Biochemist: What is the target, and where is the site?

Structural biologist: It is D,D-heptose 1,7-bisphosphate phosphatase, and the site is a largely hydrophobic patch of helices, strands and loops. The binder is a nanobody, numbered sequentially along its chain. All structures and binding effects here are computed, not measured in a laboratory.

Biochemist: The target sequence is: MKTLFLDRDGVINKKIENDYVRNWEQFEFLPNVIEALKILNSLFDRIIIVTNQRGIGRKLMTEKDLEVIHKNMLSVLSKENIKIDKIYYCPHDYKKEICNCRKPKIGMALQAKKDFPDIDFRNSIMVGDSLSDIEFGKKLE

The starting nanobody is: DVQLVESGGGLVQPGGSLRLSCAASESNFSRHTMAWYRQGPGEQRELVAVIFSNGETKYADSVKGRFTISRDNAKNMVYLLMSNLRPEDTAVYYCNRLFRTPWGQGTQVTVSS

Predicted starting complex, target first:
């Protein structure tokens, strides 16, 4: 089974410089991402989103706000016949607390393996636009 | 501020081969997932091949076994080796980062007897 781990901000949606996507109105799909996701669905058995969401720990948005964003995102993708198997997020502010889930730490991937025991990290790929995403992918190897 | 220059297209007979090149002007090229797309007359642009930052590749079913994507990170280059070309491969070919705009001018490939 081949699993794609996929970042959200700067990969699926336009990243907001020095800020966060805090509500659905601020969420903007990057151009051509829907077409690319259709192809990736055929190339991988599973697509899992892993996203750092520090805005929650900074109290600039809530977990409920993020739930609404993701529900709307998944609704749009589902209408295009794109399947996302699970979304994991890290809500912590690294300046205030220690956690194991913020990329490049692999806590979200370990939770995904718990939920999908047939994940083989050696057959998995991480796609992201930041150094933390690259380091996350290397740690899974 | 990313500029993408595709080249290597041309007129070729069915069964022939071409090698497309893409010069990318950007820092951190080795970090990006790169892709080739194509757009036939009156059609939507479609993804043809992907090369991930770790060097792994994926292909659309229509070209699997005939096309090979590769990269040279030292030169910021992406390549598409196309072999056993068919008339349905006729299109303008574009390279880009996966999920990104803007597009370059593309390079025309015409497969005709």
């Amino acid at each position: 089974m081949k699993t794609l781990f996929l970042d959200r901000d700067g990969v699926i949606n336009k990243k907001i410089e020095n800020d966060y996507v805090r509500n659905w109105e601020q969420f903007e799909f990057l151009p051509n991402v829907i077409e690319a996701l259709k192809i990736l669905n055929s190339l991988f058995d599973r697509i899992i989103i892993v996203t750092n969401q520090r805005g929650i720990g900074r109290k600039l948005m809530t977990e409920k706000d993020l739930e609404v964003i993701h529900k709307n995102m998944l609704s749009v993708l589902s209408k295009e016949n794109i399947k996302i198997d699970k979304i994991y997020y890290c809500p912590h502010d690294y300046k205030k607390e220690i956690c194991n889930c913020r990329k490049p730490k692999i806590g979200m991937a370990l939770q995904a393996k718990k939920d999908f025991p047939d994940i083989d990290f050696r057959n998995s790929i991480m796609v992201g636009d930041s150094l933390s995403d690259i380091e996350f992918g290397k740690k899974l190897e | 501020d990313v500029q993408l220059v595709e080249s290597g297209g041309g007129l070729v007979q069915p069964g022939g081969s071409l090698r497309l090149s893409c010069a990318a002007s950007e820092s951190n090229f080795s970090r990006h997932t790169m892709a080739w797309y194509r757009q036939g007359p009156g059609e939507q642009r479609e993804l043809v091949a992907v090369i991930f930052s770790n060097g792994e590749t994926k292909y659309a079913d229509s070209v699997k076994g005939r096309f090979t994507i590769s990269r040279d990170n030292a030169k910021n280059m992406v390549y598409l080796l196309m072999s056993n070309l068919r008339p349905e491969d006729t299109a303008v070919y574009y390279c880009n980062r996966l999920f990104r705009t803007p597009w370059g001018q593309g390079t025309q490939v015409t497969v005709s007897s």

Each step mutates the parent sequence, the best design so far. Does F99R compromise binding?

Structural biologist: Yes, it is predicted to. Phe99, in the binder's CDR3, nestles among target Val11, Val33, Ala36, Leu37, Leu40 and Val127. With arginine, no reliable pose emerges, probably because that greasy pocket cannot accommodate a charge.

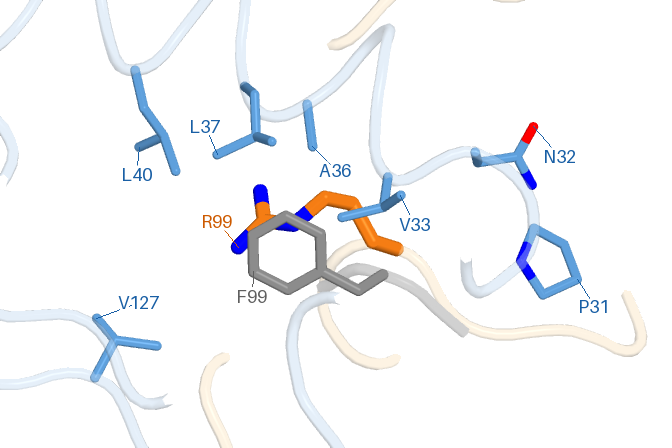
F99R near target Val33, Leu40 and Val127, overlaid on the parent's pose, with the old side chain gray, the new one orange and target residues blue. Throughout, dashed lines are the polar contacts of just the one model drawn; only those that persist from model to model count as bonds in the text.

Biochemist: Tighter or looser binding after E56M+R97K?

Structural biologist: Neither, really, in the prediction, so the parent stays. In CDR2, position 56 trades a salt bridge with target Lys2 for packing against Ile125. In CDR3, Arg97 only grazes target Asp129, and lysine makes no lasting contact.

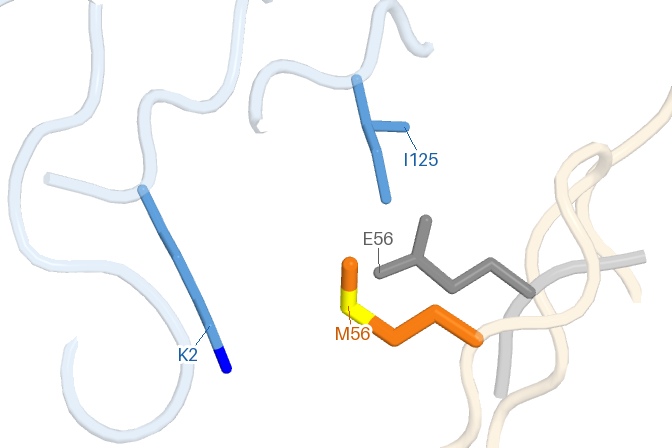
E56M with target Lys2 and Ile125.

Biochemist: Does Y59W+L98E make the nanobody bind better?

Structural biologist: No, it is predicted to bind worse, and its pose is uncertain. Tyr59 in CDR2 has no stable contact, while Leu98 in CDR3 rests on target Leu40. A carboxylate there seems unfavorable, but either mutation could be responsible.

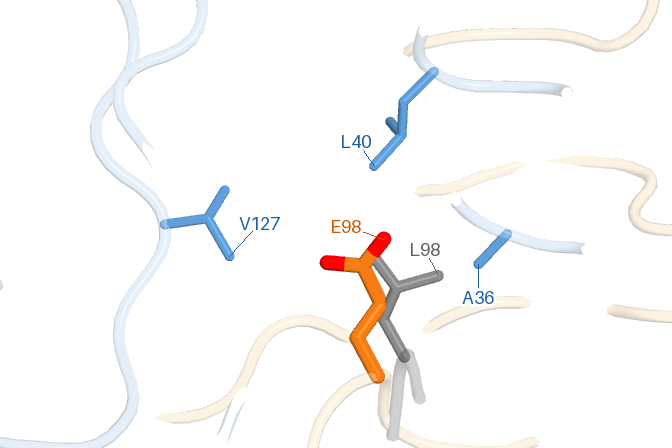
L98E near target Ala36, Leu40 and Val127, overlaid on the parent's pose.

Biochemist: Is T33N+F99I expected to keep, gain or lose binding?

Structural biologist: It is expected to lose binding, again without a dependable pose. Thr33 in CDR1 just brushes target Val127. Isoleucine may fill the pocket less well than Phe99, though the two effects can't be separated.

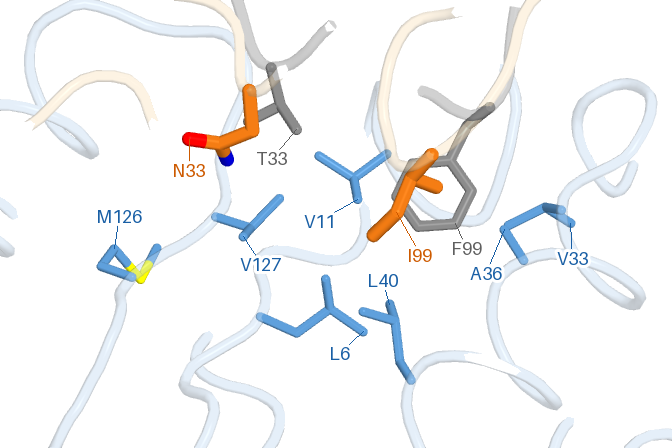
T33N+F99I with target Val11, Val33, Leu40 and Val127.

Biochemist: Would T33S+F52M be preferred over the parent?

Structural biologist: Yes, it is predicted to bind far better and becomes the parent. Ser33 lightly touches target Ile125 and Val127. In CDR2, Met52 keeps phenylalanine's contacts with target Leu40, Phe44 and Ile125 and adds Leu43. In the framework, Tyr37 now meets target Asn32 and Leu47 hydrogen-bonds to Glu35 through the backbone, although binder Glu46 nears that same negative charge. The pair may let the nanobody seat more closely.

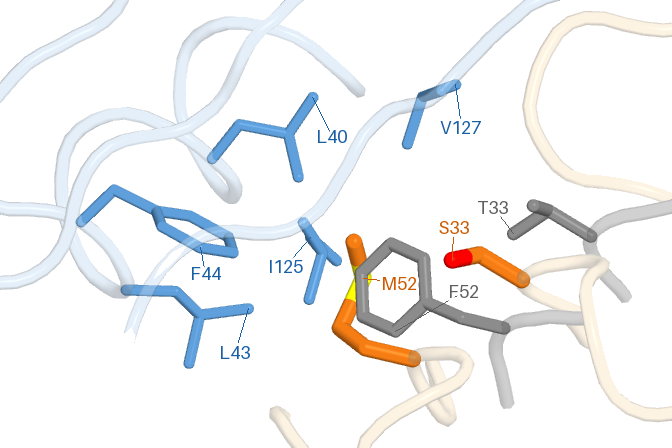
T33S+F52M with target Leu40, Leu43, Phe44, Ile125 and Val127.

Biochemist: Does R100N compromise binding?

Structural biologist: No, it matches the parent in the model and isn't carried forward. Neither side chain at this CDR3 position engages the target steadily.

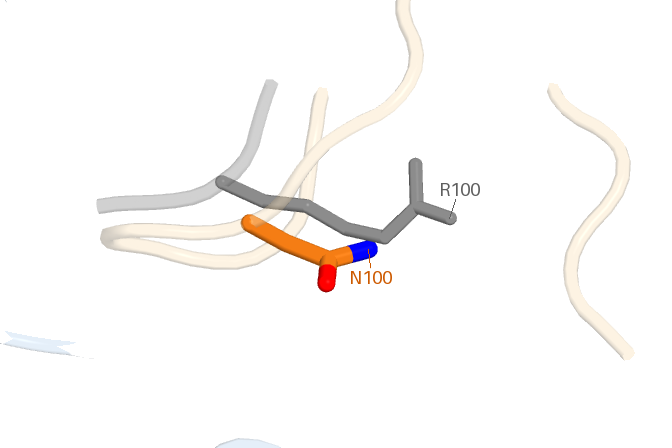
R100N, with no target residue close enough to draw.

Biochemist: Tighter or looser after R31Y?

Structural biologist: Predicted tighter, so we keep it. Arg31 in CDR1 packs against target Ile134 and Lys138 and forms a salt bridge with Glu141, but sits near Lys138's positive charge. Tyrosine retains the packing, and removing the repulsion apparently outweighs losing the bridge.

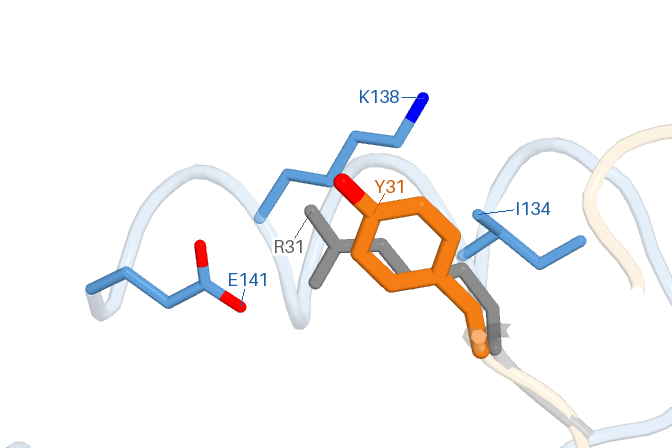
R31Y with target Ile134, Lys138 and Glu141.

Biochemist: Does M52L improve binding?

Structural biologist: Yes, computed binding goes up, and this is the new parent. In the current parent, Met52 touches target Leu40, Leu43 and Phe44; leucine touches Leu43, Phe44 and Ile125. That swap explains little, though a less flexible hydrophobic side chain may cost less to hold in place.

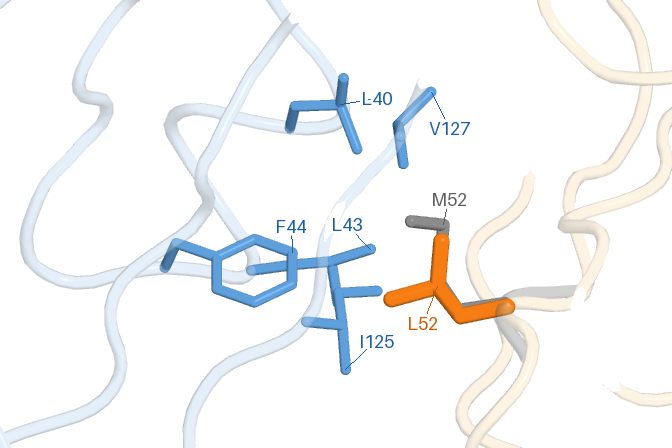
M52L with target Leu40, Leu43, Phe44 and Ile125.

Biochemist: What is expected of N54I: keeping, gaining or losing binding?

Structural biologist: A large predicted loss. Both side chains at this CDR2 position lie against target Ile125. Farther away, binder Tyr37 leaves target Asn32, and binder Leu47 loses its packing and hydrogen bond with Glu35. Perhaps the branched isoleucine reshapes the loop and tilts the nanobody.

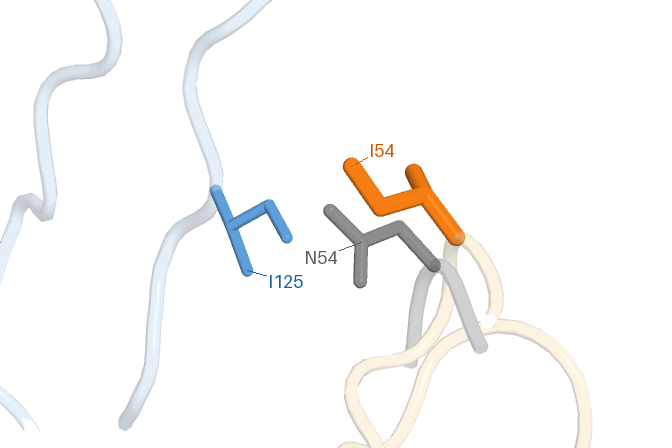
N54I with target Ile125.

Biochemist: Would N28Y be preferred over the parent?

Structural biologist: No, the parent is predicted to bind far better. Asn28 in CDR1 touches target Ile134 and hydrogen-bonds to Lys138. Tyrosine keeps Ile134 and reaches Leu131 but gives up that bond, and binder Arg97 loses its own to the backbone of target Asp129. The added packing seems poor compensation.

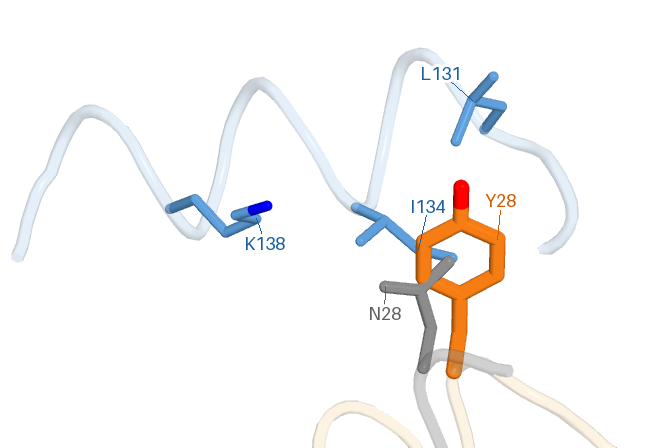
N28Y with target Leu131, Ile134 and Lys138.

Biochemist: Does L98Y compromise binding?

Structural biologist: Yes, severely, according to the prediction. Leu98 lies against target Leu40, and with tyrosine the binder has no convincing placement. The space beside that helix probably suits a compact nonpolar group better than a ring bearing a hydroxyl.

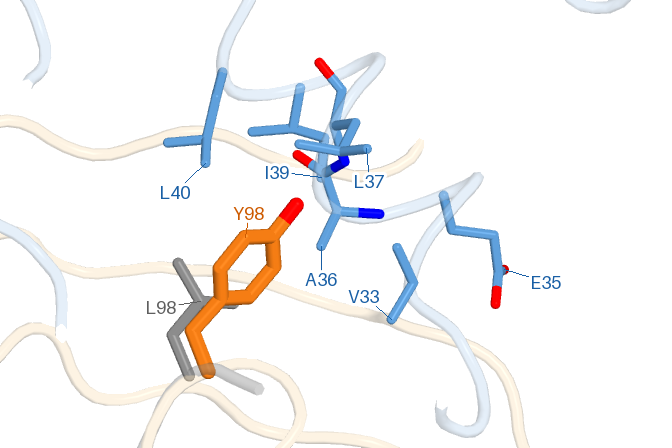
L98Y near target Ala36, Ile39 and Leu40, overlaid on the parent's pose.

Biochemist: Tighter or looser with V50L?

Structural biologist: Much looser, in the model. This CDR2 residue contacts target Ile39 either way, but binder Leu52 loses target Leu43, and framework Trp103 loses target Pro31. The longer side chain may prop the surfaces apart.

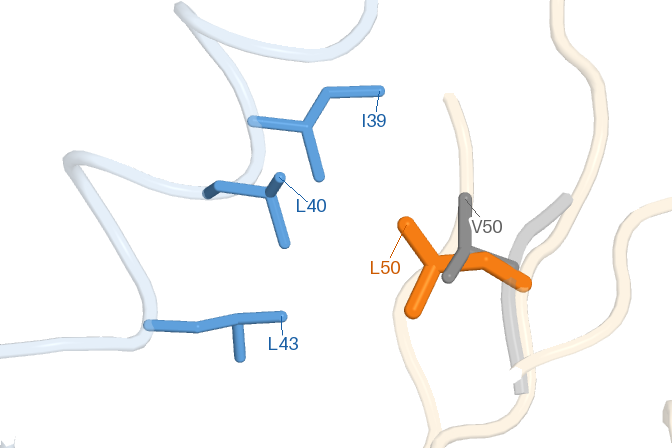
V50L with target Ile39, Leu40 and Leu43.

Biochemist: Does E56M alone make it bind better?

Structural biologist: Yes, predicted binding rises, and it joins the parent sequence. The salt bridge to target Lys2 gives way to packing against Lys2 and Leu43, and binder Leu52 gains target Leu40. Methionine plausibly extends the hydrophobic patch. The earlier neutral result involved R97K and a different parent, and either could account for the difference.

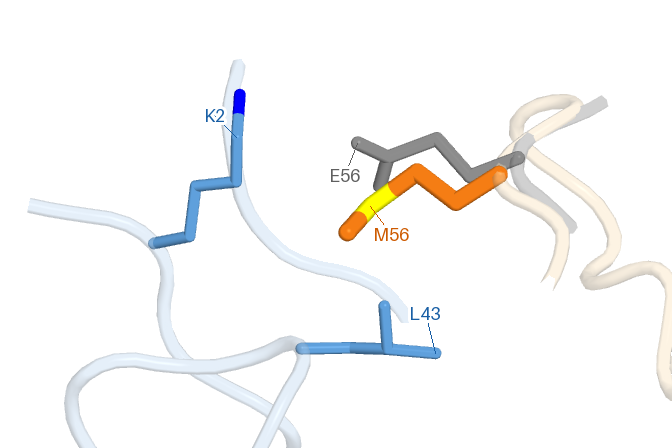
E56M with target Lys2 and Leu43.

Biochemist: Should T101S keep, gain or lose binding?

Structural biologist: It is predicted to lose binding. Thr101 in CDR3 sits against target Pro31, whereas serine merely skims Leu30, and binder Trp103 also slips off Pro31. Threonine's methyl group probably helps secure this edge.

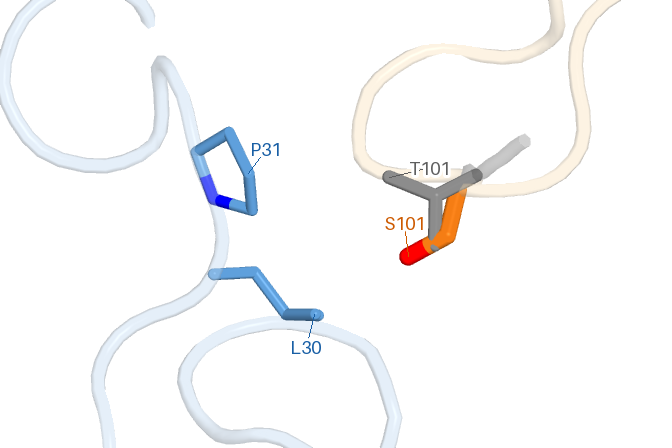
T101S with target Leu30 and Pro31.

Biochemist: Would V50F be preferred for engaging the target?

Structural biologist: No, the parent's computed binding is far better. The ring adds target Leu40 and Leu43 to valine's Ile39 contact, but binder Leu47, Leu52 and Leu98 lose target Ile39, Leu43 and Ala36, respectively. As with leucine, the extra bulk appears to displace its neighbors.

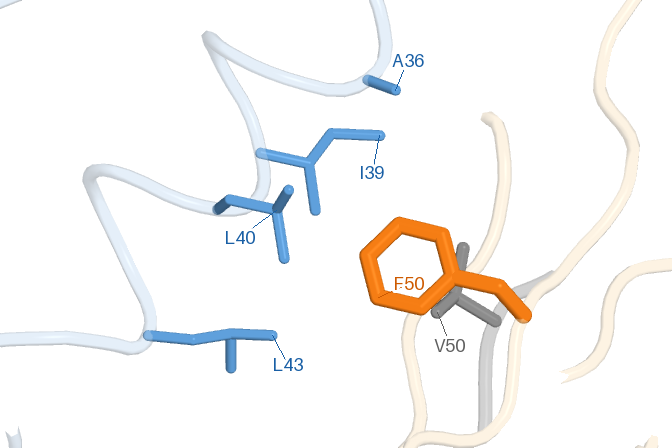
V50F with target Ala36, Ile39, Leu40 and Leu43.

Biochemist: Does L52V+F99I compromise binding?

Structural biologist: Yes, the predicted loss is large. Val52 keeps only target Phe44, and Ile99 only Val11 from phenylalanine's pocket. Binder Met56 picks up target Phe44, but binder Leu47 and Trp103 lose their contacts with Ala36 and Pro31, and Arg97 loses its hydrogen bond. Both replacements may be too small, though neither is tested alone.

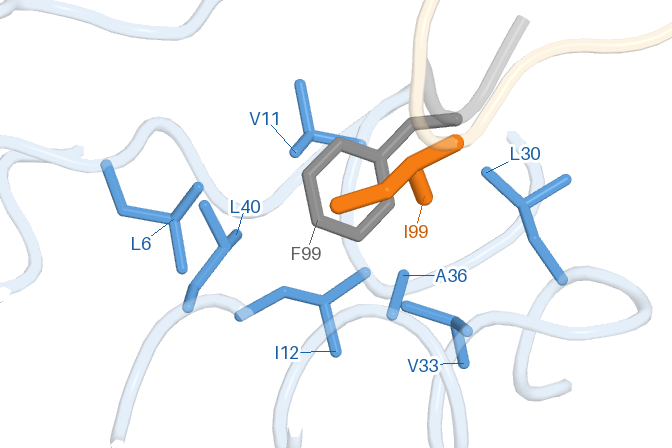
F99I with target Leu6, Val11, Val33, Ala36 and Leu40.

Biochemist: Which design comes out best overall?

Structural biologist: The one carrying R31Y+T33S+F52L+E56M, with a confidently modelled interface and far better predicted binding than the start: DVQLVESGGGLVQPGGSLRLSCAASESNFSYHSMAWYRQGPGEQRELVAVILSNGMTKYADSVKGRFTISRDNAKNMVYLLMSNLRPEDTAVYYCNRLFRTPWGQGTQVTVSS

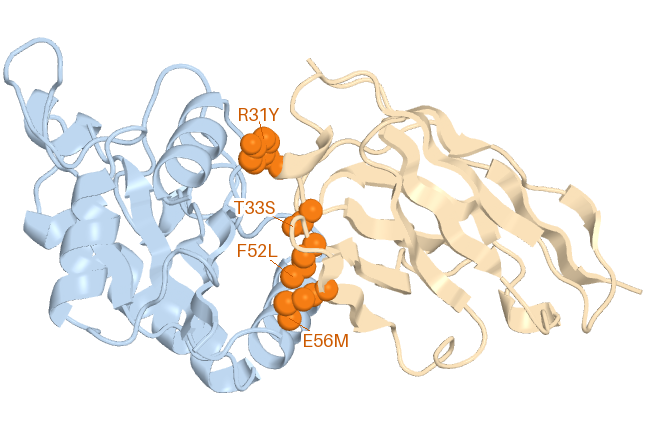
The final complex, with the target pale blue, the binder pale orange and side chains that differ from the start as orange spheres.

Biochemist: So what does this target want from a binder?

Structural biologist: The predictions favor a hydrophobic core with closely matched sizes. Binder Phe99 fills the pocket lined by target Leu6, Val11, Val33, Ala36, Leu37, Leu40 and Val127. Binder Leu47, Val50, Leu52, Met56 and Leu98 cover the helix running through target Ala36, Ile39, Leu40 and Leu43, with a small side chain preferred at 50 and medium aliphatic ones at 52, 56 and 98.

Around that core, they favor neutral Tyr31 and small, polar Asn28 by target Ile134 and Lys138, Asn54 by target Ile125, and Thr101 by target Pro31. Ser33 is supported only as part of a pair. They argue against charge at binder position 99, positive charge beside target Lys138, extra bulk at binder positions 28, 50 and 98, isoleucine at 54, and trimming 101. A side chain that gains contacts of its own can still cost the rest of the interface more.